# Editing a nanobody against a bacterial mRNA interferase

Target, mRNA interferase: MVKKYCPMQGDIVLLDFNPIRGHEQAGYRPGVVISNNVFNEQTGMVMVCPITSNLKVYPTHYILEDTKKVSGSVLCEHIRSIDYEARNLKFVEKLSDNDLLSVIMLLNSCIEE

Starting nanobody, numbered sequentially: QVQLQESGGGLVQAGGSLRLSCAASGSISSNDFLTWYRQAPGKQREWVATMLSPDSLEYASSVEGRFTLSRDNAKNTVYLQMNSLKPEDTAVYYCNLDQGDNHYWGQGTQVTVSS

Backbone model:
């Protein structure tokens, strides 16, 4: 019997991003699950981009447009791999398809040549 | 740049209520994340509740239904209304203001719930 939330791609979750180093985003804050559902289930891990309340315009930040609960920018350059069973994640809401596609495209631009 | 001051803690009997305040010396934006944590002696700091926006409030399962966040923008203050208090709610309560690049912490206020 599955007793624990398994995050899905596009979920906004609330989690503790500590411990951190340098300019990493610290504290209990929202993040977007980027990794696909098969990866999440098979590995027990998720790749998460934190959301900051700071709406400054920056090339690798995506300002959320269609969310109901969370306002802020997704920090694509701050993506982290997280053991979601070891960190208490709480589901908040799911991104719209448009916001998710935009985040994934921006993240890919941080990776692809 | 921003100073936070918690207040409203104290000694209360189980089943009682307290309202904690977190007053900020500067403006709190509607987009700022404000979080209450608590720490009991010998335990790790525990997440209690977060205000993601004035209309988006998230609570730890251990307090959901009993604790309520609210804010007074005119006073730059966020409140934690704690009802149906239990001995396991005994802790020092801290507020944290997350303004993106900067995090600010208060010094904490003691809450003690006697049986």
């Amino acid at each position: 019997m599955v007793k624990k939330y398994c995050p899905m791609q596009g979920d906004i979750v609330l989690l503790d991003f500590n411990p951190i180093r340098g300019h990493e985003q610290a504290g209990y804050r929202p993040g977007v699950v980027i990794s696909n559902n098969v990866f999440n289930e098979q590995t027990g891990m998720v790749m998460v981009c934190p959301i900051t309340s700071n709406l400054k315009v920056y090339p690798t930040h995506y300002i959320l447009e269609d969310t109901k609960k969370v306002s802020g920018s997704v920090l694509c350059e701050h993506i982290r791999s997280i053991d979601y069973e070891a960190r208490n994640l709480k589901f908040v809401e799911k991104l719209s398809d448009n916001d998710l596609l935009s985040v994934i495209m921006l993240l890919n631009s941080c990776i692809e040549e | 740049q921003v100073q936070l001051q918690e207040s409203g803690g104290g000694l209360v009997q189980a089943g009682g209520s307290l309202r904690l305040s977190c007053a900020a010396s500067g403006s709190i934006s509607s987009n700022d994340f404000l979080t209450w944590y608590r720490q009991a002696p010998g335990k790790q700091r525990e997440w209690v509740a977060t205000m993601l926006s004035p209309d988006s409030l998230e609570y730890a399962s251990s307090v959901e239904g009993r604790f309520t966040l609210s804010r007074d923008n005119a006073k730059n203050t966020v409140y934690l209304q704690m009802n149906s208090l239990k001995p396991e709610d005994t802790a020092v309560y801290y507020c944290n203001l997350d303004q993106g690049d900067n995090h600010y912490w208060g010094q904490g206020t003691q809450v003690t719930v006697s049986s």

All structures and binding effects described here come from computational prediction, not from laboratory measurement.

## Trial 1: F33Y/D98E

Predicted affinity class for F33Y/D98E: essentially unaltered. In CDR1, the new tyrosine hydroxyl allows a hydrogen bond to the backbone of target S71, while ring packing on target R29 is lost. In CDR3, E98 keeps the salt bridge to R29 and adds a hydrogen bond to target T52, but binder D101 loses its bridge to target K56. Gains and losses may cancel, and the start remains the incumbent.

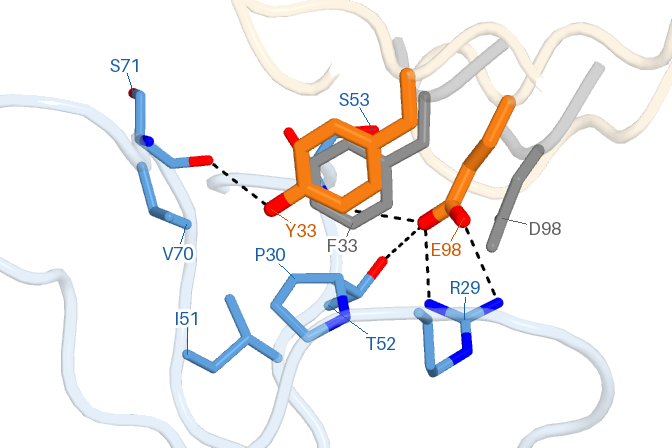
F33Y/D98E near target R29, T52 and S71, with old side chains gray, new ones orange and target residues blue. The close-ups each come from a single predicted structure, whose polar contacts are dashed; the text counts only contacts that most of the models share.

## Trial 2: E58W

According to the prediction, the E58W variant binds the target better than the incumbent, and replaces it. This CDR2 position gives up a salt bridge to target K90 and now packs against target L14, F91 and V92. A broad indole probably suits this hydrophobic patch better than a carboxylate does.

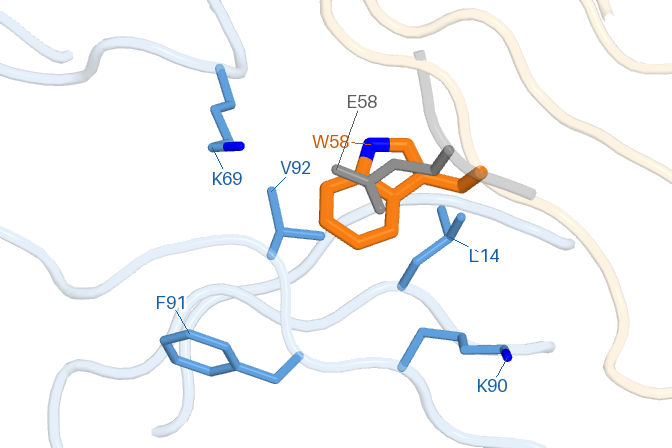
E58W with target L14, K90, F91 and V92.

## Trial 3: F33E/H103R

Our model estimates that F33E/H103R greatly diminishes binding, and it yields no reliable complex. Glutamate removes the ring that lay against target P30, T52, S53 and V70. Arginine puts a positive charge where the CDR3 histidine hydrogen-bonded to target R29. Either could be costly.

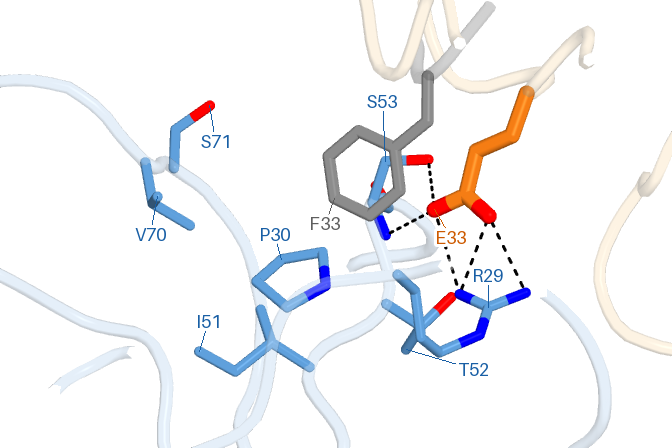
F33E with target P30, T52, S53 and V70.

## Trial 4: F33V/Y59F/G100W

Predicted affinity class for F33V/Y59F/G100W: severely compromised, with no dependable placement on the target. Valine shrinks the packing group at 33, and tryptophan may crowd the CDR3 turn where glycine's backbone bonded to target S53. Y59 binds target K90 through its backbone, making the lost hydroxyl a less obvious suspect.

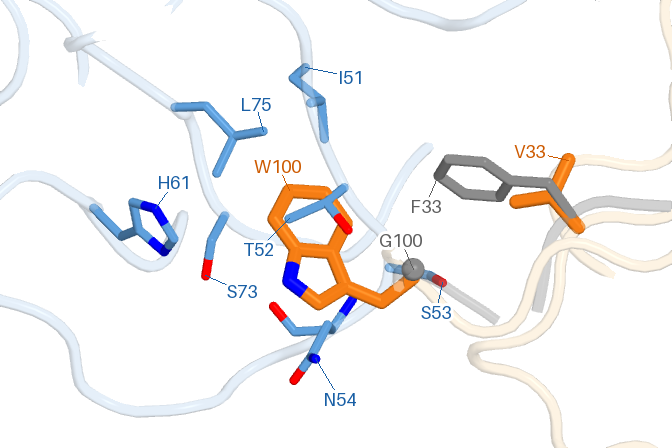
G100W and F33V laid onto the incumbent's pose, near target T52, S53 and N54.

## Trial 5: S56E/Y59F/D101G

The S56E/Y59F/D101G variant is predicted to bind far worse than the incumbent, and its position is uncertain. Besides trimming Y59, it replaces the small CDR2 serine bonded to the backbone of target K69 and removes the carboxylate that engaged target N54 and K56. The costs cannot be separated.

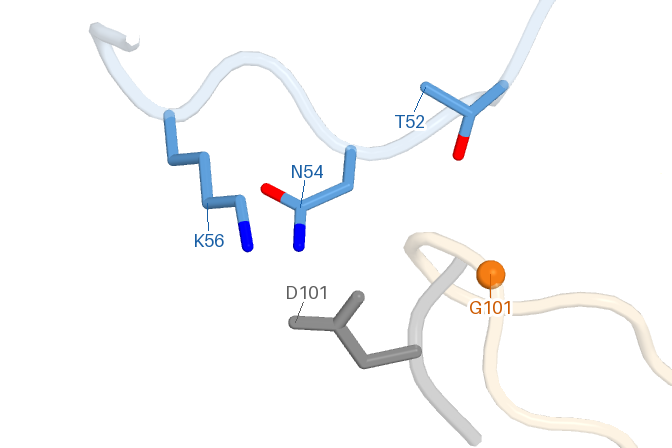
D101G laid onto the incumbent's pose, near target T52, N54 and K56.

## Trial 6: T35R/W58F/D98T

Our model estimates that T35R/W58F/D98T sharply diminishes binding, leaving no trustworthy pose. A long cation replaces a threonine that only grazed target Y28, the ring at 58 shrinks, and the acid paired with target R29 disappears.

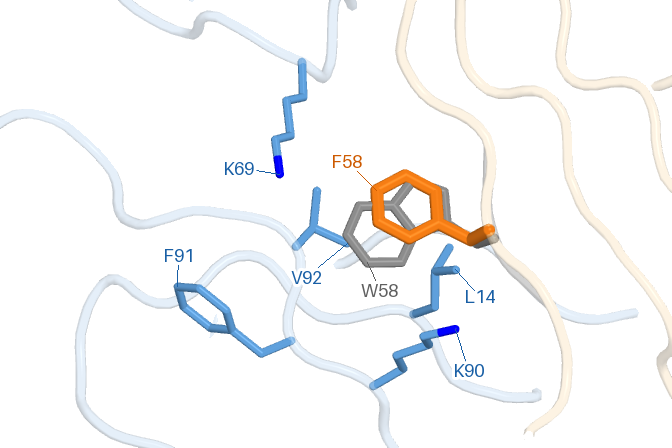
W58F with target L14, F91 and V92.

## Trial 7: T35M/L52Y/S53A

Predicted affinity class for T35M/L52Y/S53A: severely compromised, again without a reliable complex. Binder L52 packed against target P30 and V92, while binder T35 and S53 made only marginal contact. The larger methionine and tyrosine may not fit.

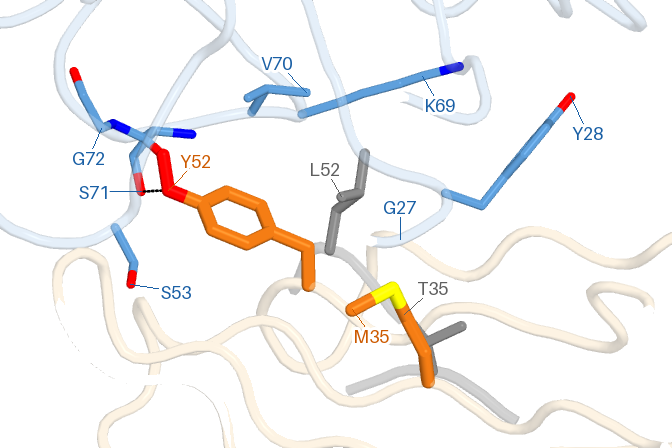
L52Y and T35M near target Y28, K69 and V70.

## Trial 8: N31H/D32Q/D101N

According to the prediction, the N31H/D32Q/D101N variant binds worse than the incumbent. In CDR1, H31 preserves the contacts with target S71, and residue 32 still only brushes target S53. The neutral N101 loses both the salt bridge to target K56 and the hydrogen bond to target N54, the likeliest explanation.

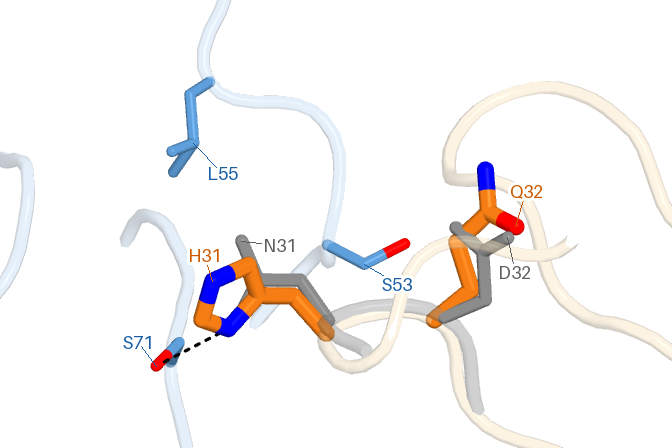
N31H and D32Q with target S53, L55 and S71.

## Trial 9: F33Y/P54E/W58V

Our model estimates that F33Y/P54E/W58V leaves binding about the same, so the incumbent stays. Y33 again bonds to the backbone of target S71, and binder residue 54 makes no stable contact before or after. V58 retains target L14 but trades F91 and V92 for K90, which also gains a hydrogen bond from binder S61. The new bonds may offset the smaller side chain.

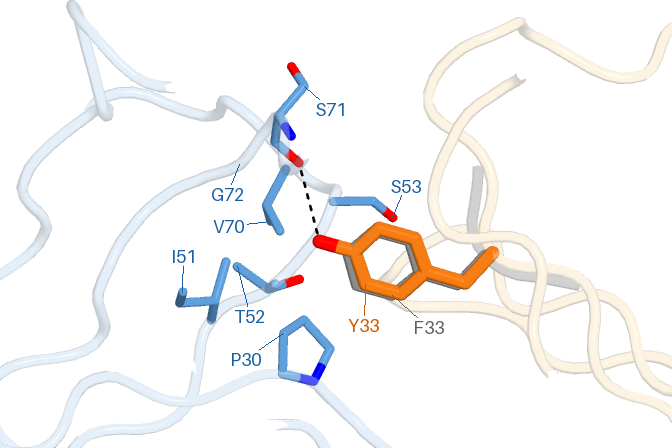
F33Y with target P30, S53 and S71.

## Trial 10: D98G/D101E

Predicted affinity class for D98G/D101E: severely compromised. G98 loses the salt bridge to target R29 and the backbone bond to target S53. E101 keeps its charge but no longer engages target N54 or K56, suggesting that reach matters as well as charge.

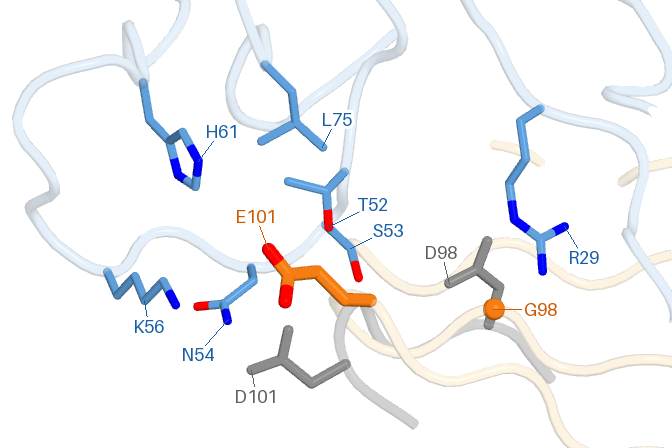
D101E and D98G with target R29, S53, N54 and K56.

## Trial 11: F33Y/H103Q

The F33Y/H103Q variant is predicted to bind better than the incumbent and takes its place. Y33 bonds to the backbone of target S71 while still packing on target P30, T52 and S53. Residue 103 switches its hydrogen bond from target R29 to the backbone of target A26. Both new groups suit exposed backbone, but neither edit is tested alone.

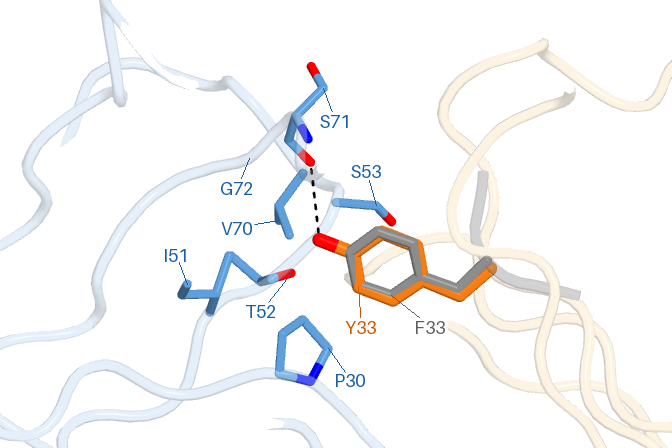
F33Y with target P30, T52, S53 and S71.

## Trial 12: G100N

Our model estimates that G100N makes little difference to binding, and it is not kept. Binder residues 98 and 100 lose their backbone bonds to target S53, while binder D101 gains a bond to target T52, perhaps in partial compensation.

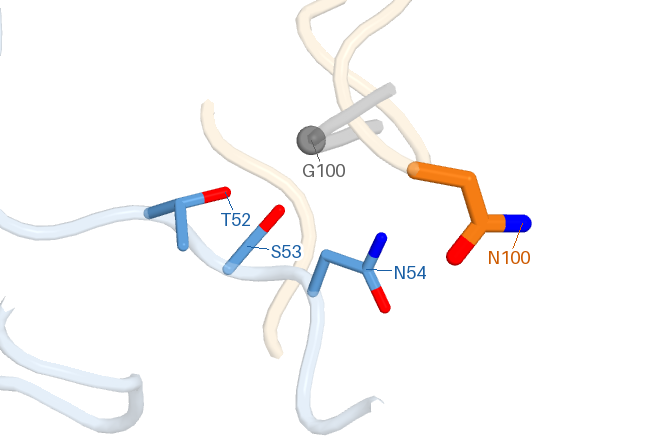
G100N with target T52, S53 and N54.

## Trial 13: Y33N/S53D

Predicted affinity class for Y33N/S53D: severely compromised. N33 loses the ring's packing and scarcely reaches target P30. D53 gains hydrogen bonds to target S71, but other binder residues lose links to target K69, K90 and S53. Added polar contacts apparently cannot make up for these losses.

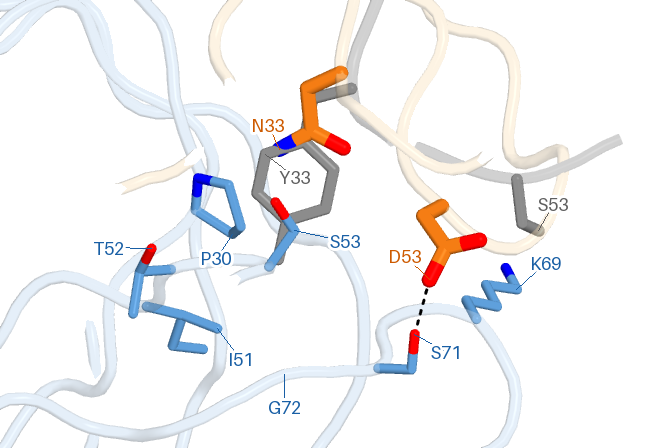
Y33N and S53D with target P30, K69 and S71.

## Trial 14: D32N/L57P/G100N

According to the prediction, the D32N/L57P/G100N variant binds better than the incumbent, and all three edits carry forward. The new side chains touch the target lightly or not at all, but binder N31 gains bonds to the backbone of target S53 and S71 and packs on target L55. G100N alone was neutral, so D32N or L57P probably contributes, perhaps by adjusting loop shape.

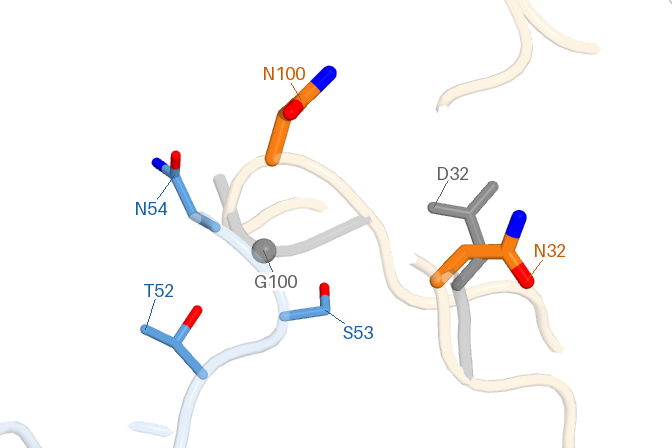
G100N and D32N near target T52, S53 and N54.

## Trial 15: Y33V/D98I/D101Y

Our model estimates that Y33V/D98I/D101Y greatly diminishes binding, with no credible docked arrangement. The edits remove the CDR1 ring and both CDR3 aspartates, which engaged target R29, T52, S53 and N54. Bulkier, less polar replacements probably suit those partners poorly.

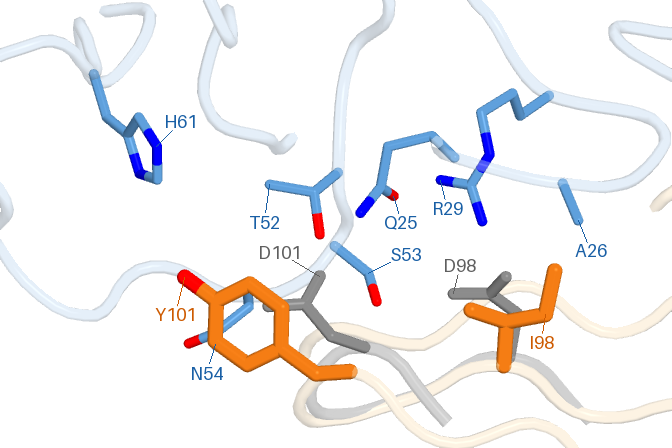
D101Y and D98I laid onto the incumbent's pose, near target R29, T52 and N54.

## Trial 16: Y59R

Predicted affinity class for Y59R: essentially unaltered, so Y59 stays. The hydrogen bond to target K90 persists. It comes from the binder's backbone, which probably explains why such a different side chain is tolerated.

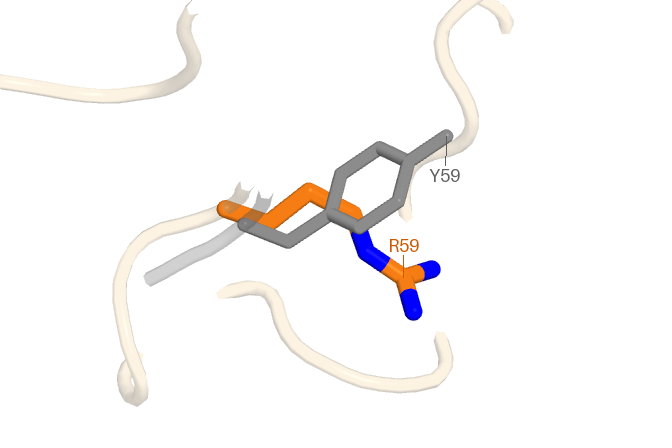
Y59R, with no target residue close enough to be drawn.

## Trial 17: S53Y

The S53Y variant is predicted to bind worse than the incumbent. Tyrosine keeps the backbone bond to target S71 and adds packing there, but binder N31 loses its hydrogen bonds and packing with S71. The ring appears to displace a more useful neighbour.

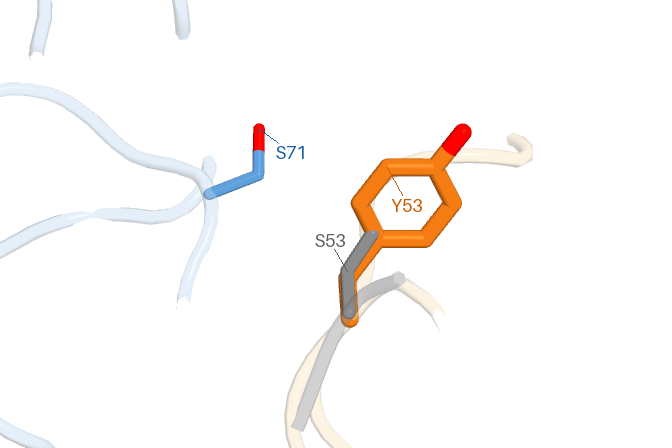
S53Y with target S71.

## Trial 18: Y33I/D98G

Our model estimates that Y33I/D98G sharply diminishes binding, and no convincing complex emerges. Isoleucine offers neither a flat ring nor a hydroxyl for target S71, and glycine cannot form a salt bridge with target R29.

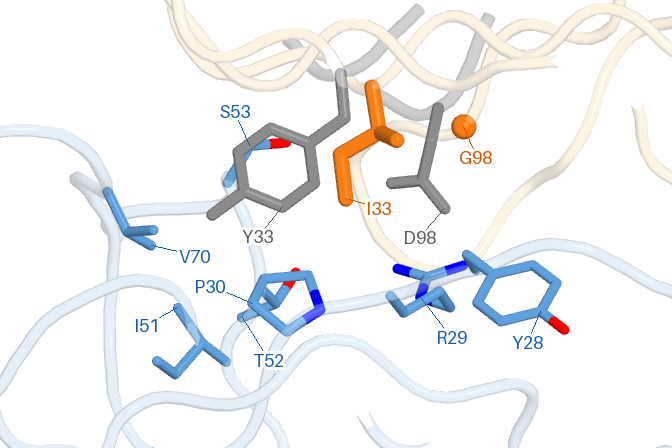
Y33I and D98G with target R29, P30, T52 and S53.

## Trial 19: Y33L/S53N/W58Y

Predicted affinity class for Y33L/S53N/W58Y: severely compromised. L33 packs on target R29 and P30 but loses target T52, S53, V70 and S71. N53 drops its backbone bond to S71, and Y58 keeps target L14 and V92 but not K69 or F91. All three contacts weaken together, so none takes sole blame.

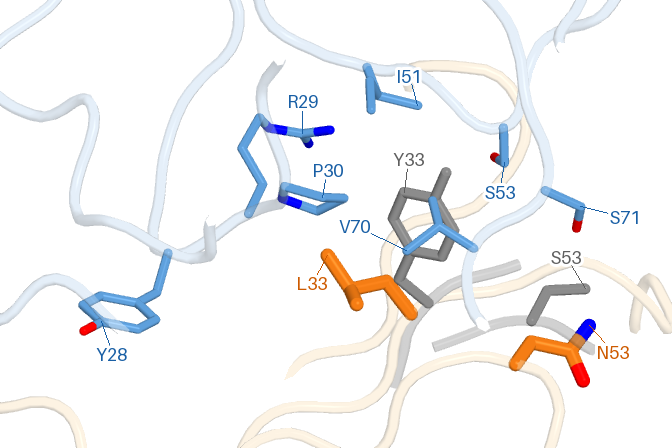
Y33L and S53N with target R29, P30, V70 and S71.

## What this target wants from a binder

The best design comes from trial 14 and carries D32N/F33Y/L57P/E58W/G100N/H103Q. It is predicted to bind far better than the start, with a confidently modelled interface.

Final sequence: QVQLQESGGGLVQAGGSLRLSCAASGSISSNNYLTWYRQAPGKQREWVATMLSPDSPWYASSVEGRFTLSRDNAKNTVYLQMNSLKPEDTAVYYCNLDQNDNQYWGQGTQVTVSS

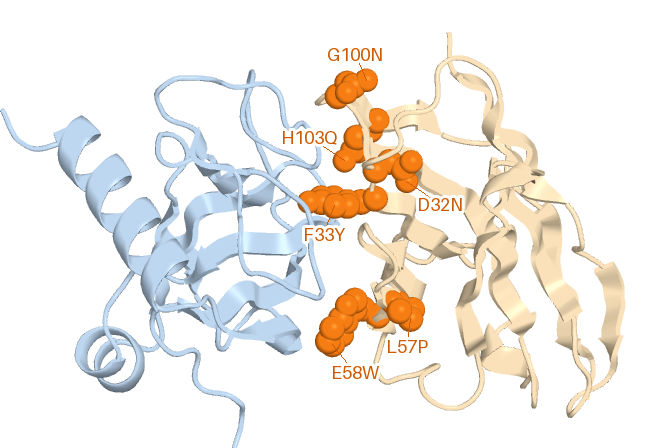
The final complex, with the target pale blue, the binder pale orange and side chains that differ from the start as orange spheres.

The predictions favor an aromatic at binder 33 against target P30, T52, S53 and V70, with tyrosine also reaching the backbone of S71. They favor tryptophan at 58 over the starting glutamate on target L14, F91 and V92, though valine is tolerated alongside other edits.

In CDR3, they favor an acid at 98 for target R29, aspartate at 101 for target T52 and N54, and glutamine at 103, alongside Y33, for the backbone of target A26. Small polar side chains at binder 31, 53 and 56 suit the target's K69–S71 loop. Framework Y37, W47 and E64 also contact the target but are never varied, while position 59 tolerates arginine.

The predictions argue against bulk at binder 53, a non-aromatic residue at 33, and removing either CDR3 acid. The last two lessons recur across variants but rest on combined edits.